User: My target is a bacterial betaine--homocysteine S-methyltransferase, or one domain of it.

Target sequence: MKKPLLQRLDEGPVICGEGYLFELERRGYLQAGSFVPEVALNNPEVLEEVHRDFVKAGSDIVQAFTYNGHREKMRIIGKEEKLESLNRSAIRVAKKVASDFNDEPLVAGNVSNTNIFNPSDHSSKEKVRLMFSEMIGWCKEEDVDMIIGETFYYLEEALLALEVMKQHNFTSVITLGIMAENILEDGYTPTEACKILKDSGADVVGLNCFRGPETMLDIALDIRRNVSGHIAVLPVTYRTTAEEPTFFNITDKKRTACPQHGRCFPDALEPLYCNRYEIAEFAKKAYENDIRYLGLCCGCNPAFLRAMAEAVGRNTINSEYSPDITKHFLYGKDPTLKKHIQDLGNKA

Starting minibinder: MPRERNRPLTPEVLAIRAEWAEIKEEWQDYVDNISTDPEENEEVLEEMREYFQFIQNQVSFHPDLKPVLAEAIELLDQFKAKLKALEEAAS

This is the structural model for those sequences.
Amino acid sequence: MKKPLLQRLDEGPVICGEGYLFELERRGYLQAGSFVPEVALNNPEVLEEVHRDFVKAGSDIVQAFTYNGHREKMRIIGKEEKLESLNRSAIRVAKKVASDFNDEPLVAGNVSNTNIFNPSDHSSKEKVRLMFSEMIGWCKEEDVDMIIGETFYYLEEALLALEVMKQHNFTSVITLGIMAENILEDGYTPTEACKILKDSGADVVGLNCFRGPETMLDIALDIRRNVSGHIAVLPVTYRTTAEEPTFFNITDKKRTACPQHGRCFPDALEPLYCNRYEIAEFAKKAYENDIRYLGLCCGCNPAFLRAMAEAVGRNTINSEYSPDITKHFLYGKDPTLKKHIQDLGNKA
Amino acid sequence: MPRERNRPLTPEVLAIRAEWAEIKEEWQDYVDNISTDPEENEEVLEEMREYFQFIQNQVSFHPDLKPVLAEAIELLDQFKAKLKALEEAAS
Repeated sequence: MKKPLLQRLDEGPVICGEGYLFELERRGYLQAGSFVPEVALNNPEVLEEVHRDFVKAGSDIVQAFTYNGHREKMRIIGKEEKLESLNRSAIRVAKKVASDFNDEPLVAGNVSNTNIFNPSDHSSKEKVRLMFSEMIGWCKEEDVDMIIGETFYYLEEALLALEVMKQHNFTSVITLGIMAENILEDGYTPTEACKILKDSGADVVGLNCFRGPETMLDIALDIRRNVSGHIAVLPVTYRTTAEEPTFFNITDKKRTACPQHGRCFPDALEPLYCNRYEIAEFAKKAYENDIRYLGLCCGCNPAFLRAMAEAVGRNTINSEYSPDITKHFLYGKDPTLKKHIQDLGNKA
Repeated sequence: MPRERNRPLTPEVLAIRAEWAEIKEEWQDYVDNISTDPEENEEVLEEMREYFQFIQNQVSFHPDLKPVLAEAIELLDQFKAKLKALEEAAS
């Protein structure tokens, strides 16, 4: 029997890789900005590769890739008939991968902000509730370990997802997407919203996406100080700043080749990646402050996830090949290096 | 009590809303003058699907565009309701 999420968090860190859309786009299997994760039907083997790469890099959770896989989004693009098979395939792919590892990663179902929820329209609330019921119902039938609800802009929409998760007795992780203005679209601060979610029975609450490590950490620490229970943080892997606090906003001041009229989002962000040491520093600071559910959203990759996991004391499958400057052929002190190689390293 | 959101619309949001106003008129015409030819109606549905891919992406970055998405869905629903009525009348 798998050790449940809350027990793992009580005993130490839990690492979760996210950001599947960006990773699959970079591998050439979907276009950025797609509303549905059809890769679970069209190229399940590629999704397996991403899942395995994240687990080997230290992920404790394999998340079914169903982001945007809602009935309304499938309907408006003419693919409603594929809705159930897409959701079930994504879960089954995640379960297949998890079963291959002795450490028994948790399998998470996924729901997210729908873009359909409208606080001024009661009929949208019922539509959104039905969509969450459908997806979480399939997760129940396919026997996932937990549900991740991610990237909510509205507290009320997150509460609808939580209601359905509780109806099915799922362990819940609910994370909010906070844009440049440090409040949700329905007017709550992140701390207020996380407190309400926790008081309503959410097991883990926190933040994901939009903000990089530098602009997410202080918001997360405020949540930590004011909300009981476990906190989750999953920043994007980009160098956001106080002036440009989300990856939508950041600019490359040294480059002019940005096709979005000078904007680097979504497909010119590479010059603005954090490095692995910045990721490790974020993870260490969060964990030292008792934030134990750690991950990465858009821009997540195995090298960054390994650095995060190692920063909080994990020895991952990929840690055998973690950088070690003492073994580097230019800068290392390996006595078997030929003298001219050592002389070159001393000059560098 | 949650805080009231009272921010001005960005130039990007304004441009997309202006473009939608023109597209909305075209879609309203599709609804009002629906064809009996199934091939013509499928071409309209494909045009709508292409716009939905665009606007869904934009709403994710600009929540102020949610009214555009809602209006587009309403027109899609009207079009589909008329299409269903045509198919039932032909059966």

Where does the binder sit?

Reply: Its second and third helices meet the target's helical K73 to I77 stretch and the loops bearing N115 and F248. Its N-terminal loop lies along target E181 to Y188. All structures and outcomes here are computed predictions, untested by experiment. Each round edits the parent, the best binder so far.

User: Take R to V at position 3, E to Q at 12, F to Y at 52 and K to E at 66. The originals contact target E192, R263, I76 and N115, respectively. Predict the consequence for engagement.

Reply: Probably far weaker, with no reliable pose. Removing salt bridges may contribute, but no edit can be singled out.

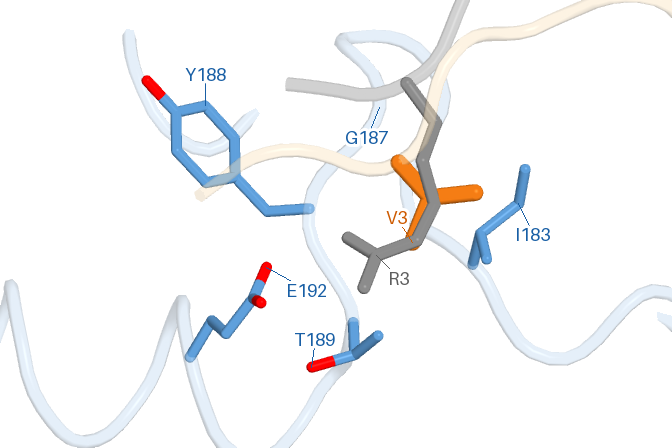
R to V at 3 near target G187 and E192, with the old side chain gray, the new orange and the target blue. Dashes in these pictures mark polar contacts in a single prediction; the text counts only contacts that most of the models share.

User: Binder L76 rests against target I76. Does L to P at position 76 gain or lose affinity?

Reply: It loses much of its predicted affinity and cannot be placed confidently. Proline probably disrupts the third helix.

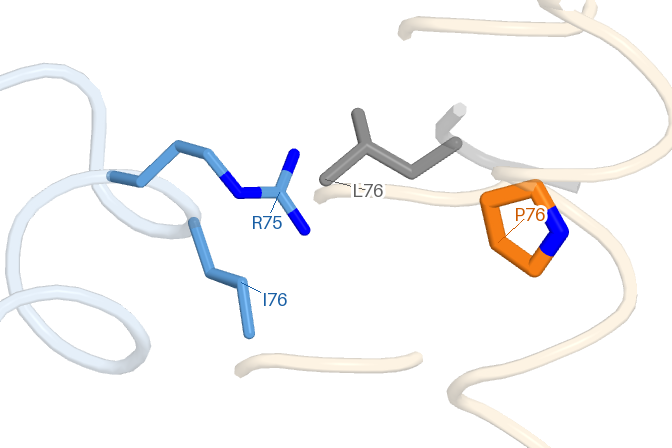
L to P at 76, beside target R75 and I76.

User: Consider R to Q at position 7, R to V at 49, Q to R at 56 and F to Y at 61. The originals touch target E181, I77, K73 and F248, respectively. Is this at least as good as the parent?

Reply: No, it is predicted to fall far short, with an uncertain pose. Lost salt bridges or repulsion from target K73 could contribute.

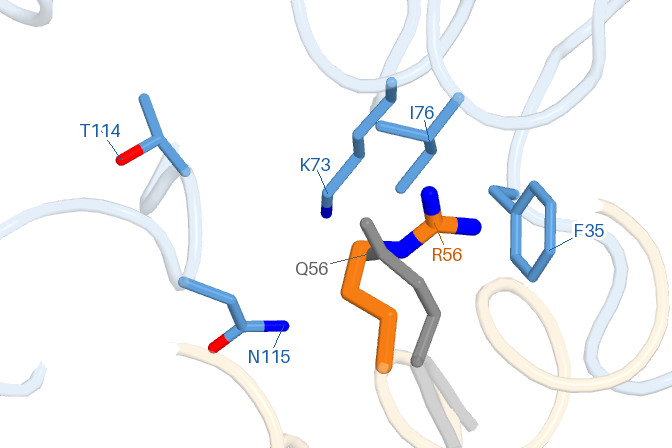
Q to R at 56, overlaid on the parent's pose near target F35 and K73.

User: Binder Q56 touches target F35 and K73. Predict the effect of Q to E at position 56.

Reply: Probably stronger engagement, making this the parent. E56 forms a salt bridge with target K73 and a hydrogen bond to N115, which likely explain the gain.

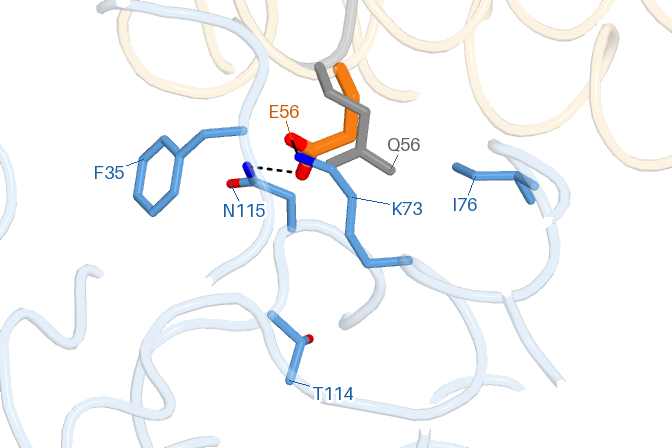
Q to E at 56, with target K73 and N115.

User: Binder V59 meets target N115, while binder F61 meets target F248 and F265. Does affinity rise or fall with V to R at position 59 and F to I at 61?

Reply: Predicted affinity falls steeply, leaving no dependable pose. Crowding by arginine or lost aromatic packing may be responsible.

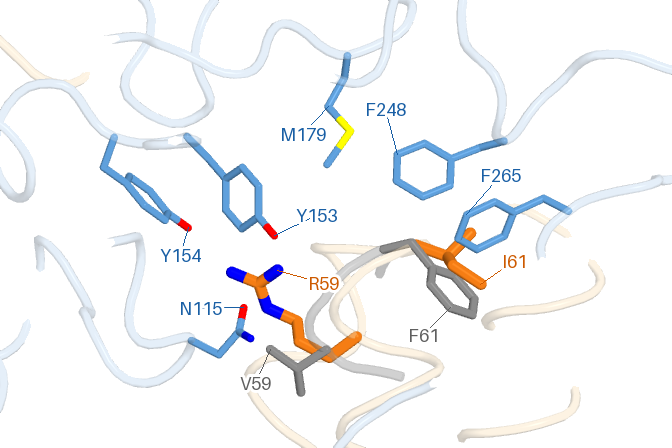
V to R at 59 and F to I at 61, near target N115, F248 and F265.

User: Take R to A at position 3, N to E at 57, K to F at 66 and I to L at 73. The originals contact target E192, G33, N115 and I76, respectively. Does this match the parent?

Reply: No, modelled binding is far weaker. The placement is too uncertain for contacts to explain why.

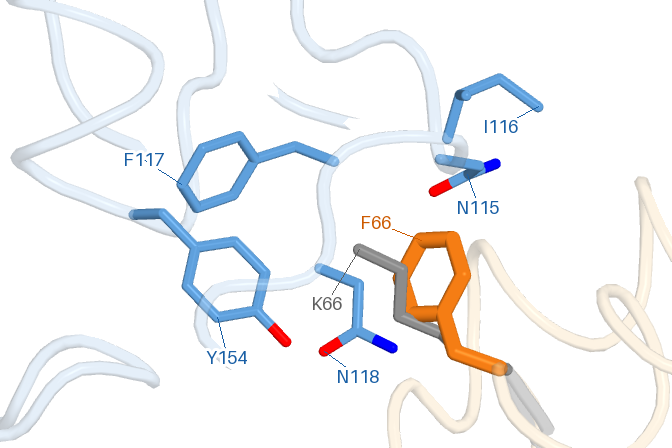
K to F at 66, overlaid on the parent's pose near target N115 and F117.

User: Binder R5 pairs with target E181 and E185, and binder V59 touches target N115. Predict engagement after R to N at position 5 and V to I at 59.

Reply: Probably much weaker. Binder I59 keeps its contact, but N5 only grazes the target loop, suggesting that asparagine is too short.

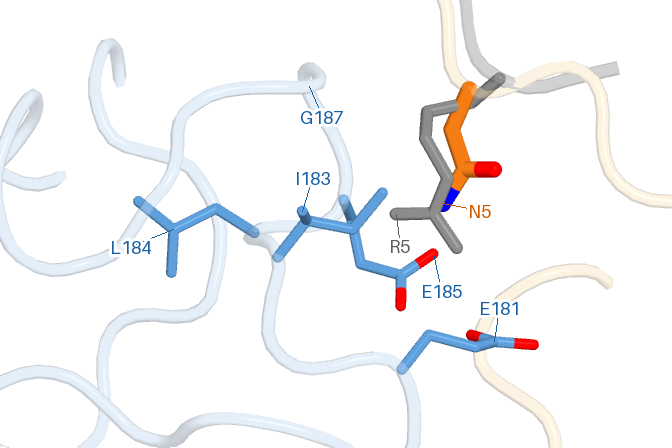
R to N at 5, beside target E181 and E185.

User: Does affinity rise or fall with R to K at position 5, which bridges those glutamates, and P to I at 63, which touches target M179 and E185?

Reply: Computed affinity drops sharply, without a trustworthy pose. Lysine retains the charge, so arginine's shape or proline's rigidity may matter.

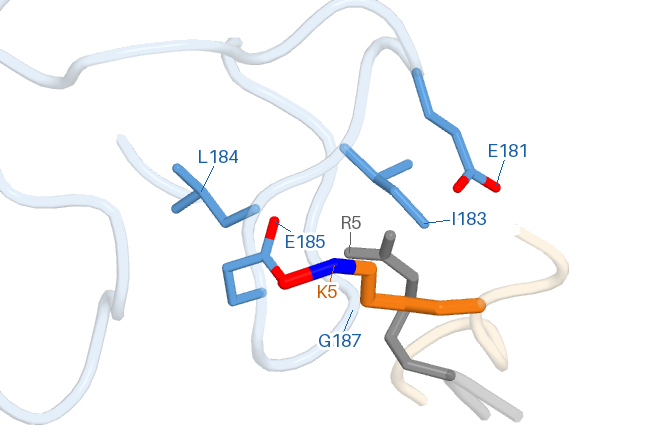
R to K at 5, near target E181, I183 and E185.

User: Binder F52 touches target I76, and binder E56 pairs with target K73. Do F to L at position 52 and E to Y at 56 meet the parent's standard?

Reply: Yes, they are predicted to surpass it, and both carry forward. L52 keeps its contact. Y56 gives up the salt bridge but hydrogen-bonds to target N68, H70 and the T114 backbone, plausibly filling this pocket better, though neither edit is isolated.

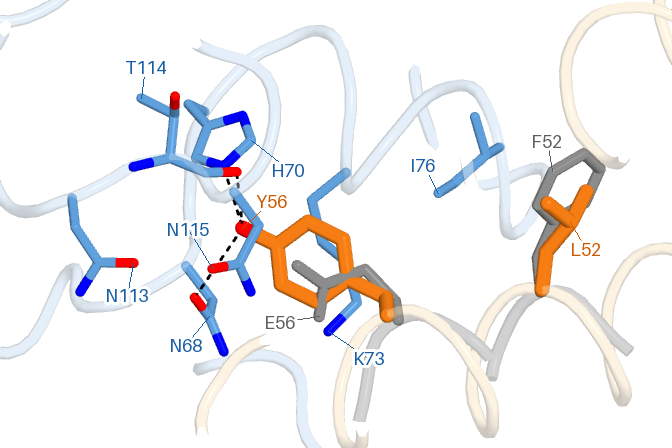
F to L at 52 and E to Y at 56, with target N68, H70 and I76.

User: Binder L52 contacts target I76, and binder F61 nestles among target F210, F247, F248 and F265. Predict the effect of L to R at position 52 and F to M at 61.

Reply: Probably far weaker engagement. R52 approaches the positive target R75, and M61 misses target F210 and F247. Repulsion and reduced packing could both hurt.

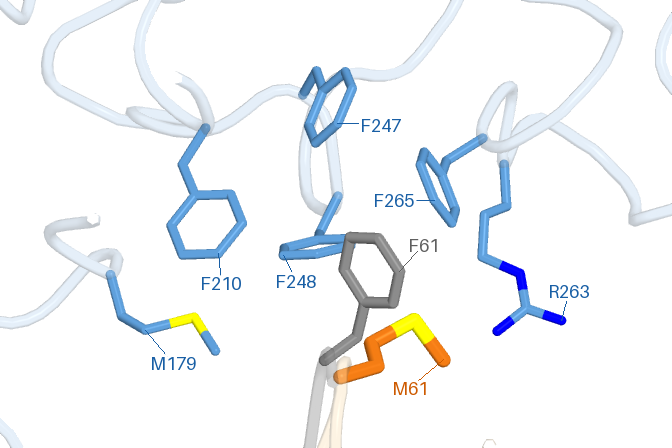
F to M at 61, among target F210, F247, F248 and F265.

User: Binder Q53 lies against target S34 and I77. Does Q to D at position 53 gain or lose affinity?

Reply: It gains predicted affinity and becomes the parent. D53 hydrogen-bonds to target S34 and forms a salt bridge with K73, probably helping by giving that lysine an acidic partner again.

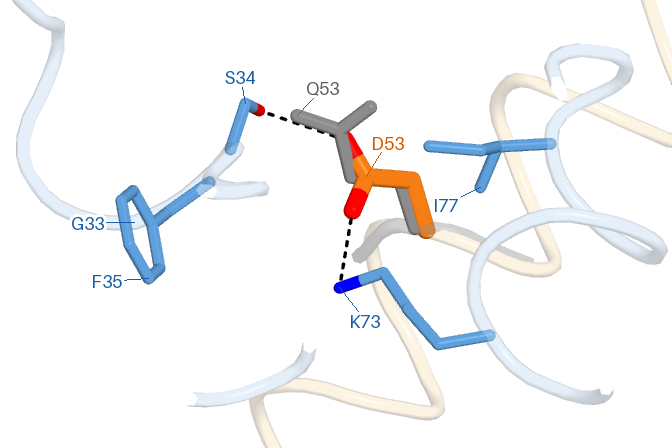
Q to D at 53, with target S34, K73 and I77.

User: Binder Y56 fills the pocket by target H70, and binder K66 hydrogen-bonds to the target's F117 backbone. Do Y to S at position 56 and K to I at 66 match the parent?

Reply: No, predicted binding falls short. S56 hydrogen-bonds to target K73 but lacks the ring's packing, while I66 trades its hydrogen bond for contact with target N118 and Y154. Either loss could matter.

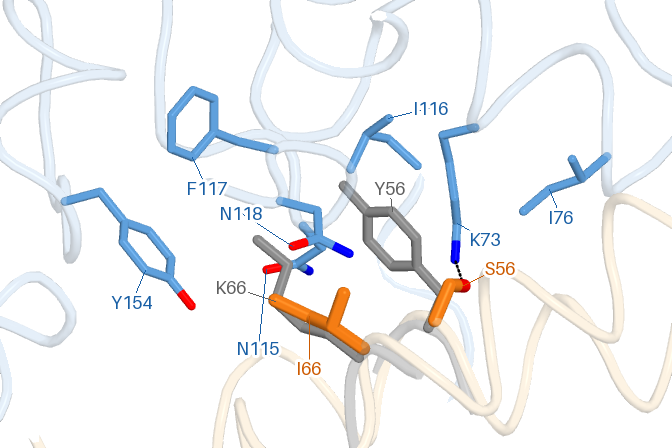
Y to S at 56 and K to I at 66, near target K73, F117 and Y154.

User: Predict engagement after Y to Q at position 56, in that same pocket, and L to I at 76, which touches target I76.

Reply: Probably much weaker. Q56 loses target N68 and H70, and the new isoleucine hardly reaches target I76. Both sites seem to fit more loosely.

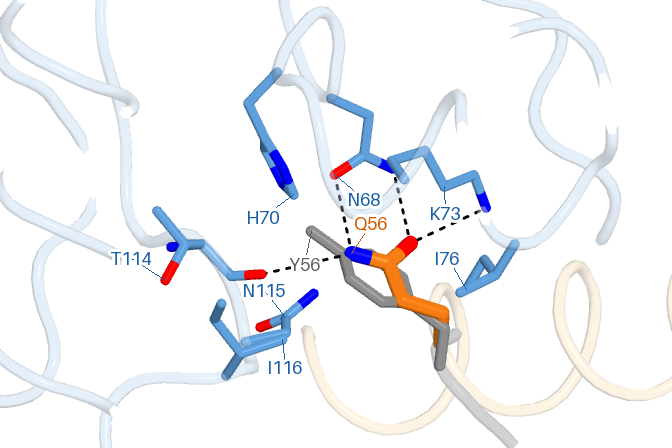
Y to Q at 56, with target N68, H70 and K73.

User: Binder N57 hydrogen-bonds to target G33 and K73, and binder S60 to target N115 and Y153. Do N to E at position 57 and S to M at 60 gain or lose affinity?

Reply: They lose modelled affinity. E57 pairs with target K73 and M60 meets target Y67 and F210, but losing serine's hydrogen bonds and some binder F61 packing may outweigh that.

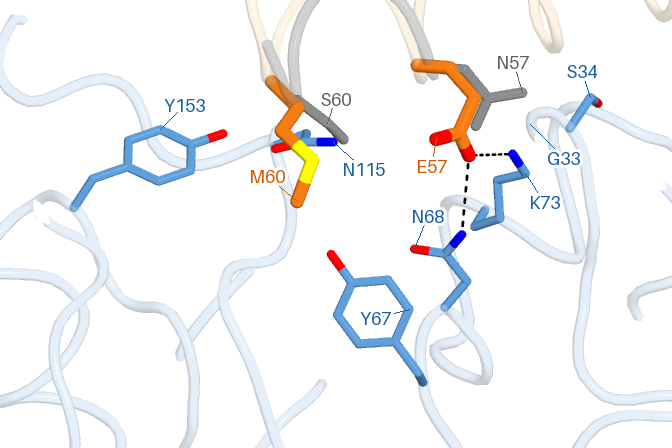
N to E at 57 and S to M at 60, near target Y67, K73 and N115.

User: Does Y to D at position 56 alone, replacing the ring against target N68 and H70, equal the parent?

Reply: No, it is predicted to fall far short, with no convincing pose. Glutamate helps here in an earlier parent, so aspartate may be too short, or unwelcome beside binder D53.

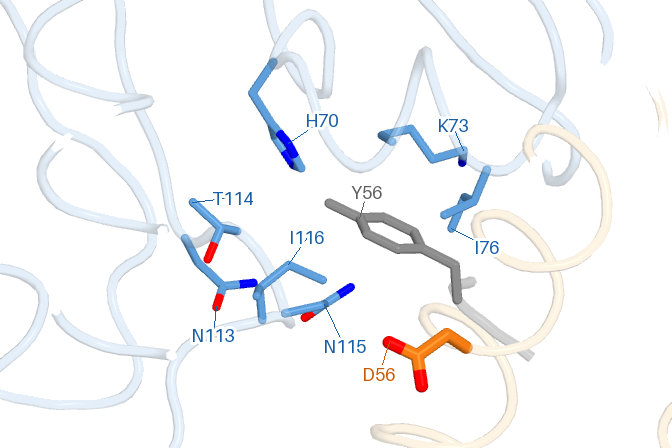
Y to D at 56, overlaid on the parent's pose near target H70 and K73.

User: Binder Y56 hydrogen-bonds to target N68, H70 and T114. Predict the consequence of Y to F at position 56.

Reply: Probably little change in engagement, so the parent stays. F56 loses those bonds but retains most packing, suggesting that the ring matters more than its hydroxyl.

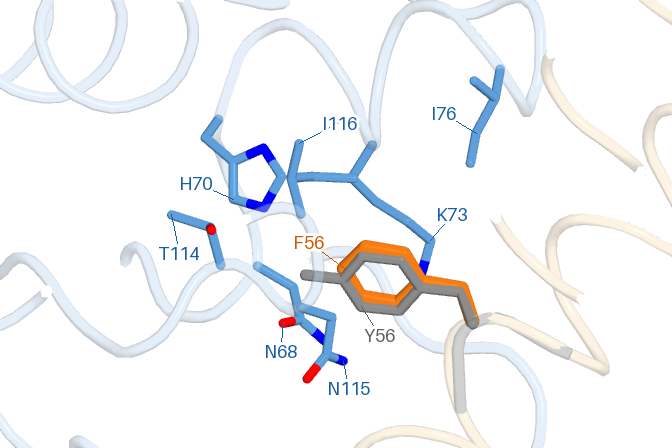
Y to F at 56, with target N68, H70 and T114.

User: Take R to W at position 5, R to I at 17, R to H at 49 and K to L at 80. Binder R5 pairs with target E185, R17 has no stable contact, R49 touches target I77 and G78, and K80 sits near target R75. Does affinity rise or fall?

Reply: Predicted affinity rises, and all four edits are kept. W5 lies against target E181, I183 and E185, while H49 hydrogen-bonds to the target backbone at I76 and G78. L80 removes a likely repulsion, and I17 still has no steady partner. Their separate contributions are unknown.

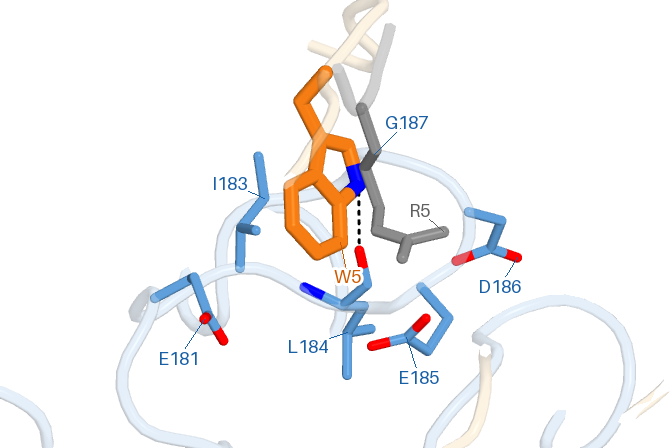
R to W at 5, beside target E181, I183 and E185.

User: Which design is best overall?

Reply: This one, predicted to bind far better than the start: MPREWNRPLTPEVLAIIAEWAEIKEEWQDYVDNISTDPEENEEVLEEMHEYLDFIYNQVSFHPDLKPVLAEAIELLDQFLAKLKALEEAAS

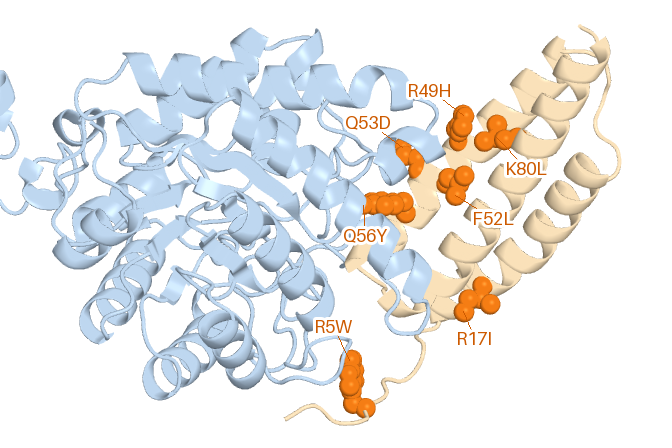
The final complex, with the target pale blue, the binder pale orange and side chains changed from the start as orange spheres.

User: What does this target want from a binder?

Reply: The predictions favor an aromatic ring at binder position 56, beside target H70, and aspartate at 53 to pair with target K73. Single edits support both.

Combined edits point more tentatively to phenylalanine at 61 for the target's aromatic cluster, leucines at 52 and 76 against target I76, and hydrogen bonds from binder H49, S60 and K66. Position 5 appears to suit a large side chain, with binder R7 supplying salt bridges to target E181 and E185.

They argue against proline in the middle of the third helix, short polar replacements for the ring at 56 and, less certainly, positive charge at 52 or 80 near target R75.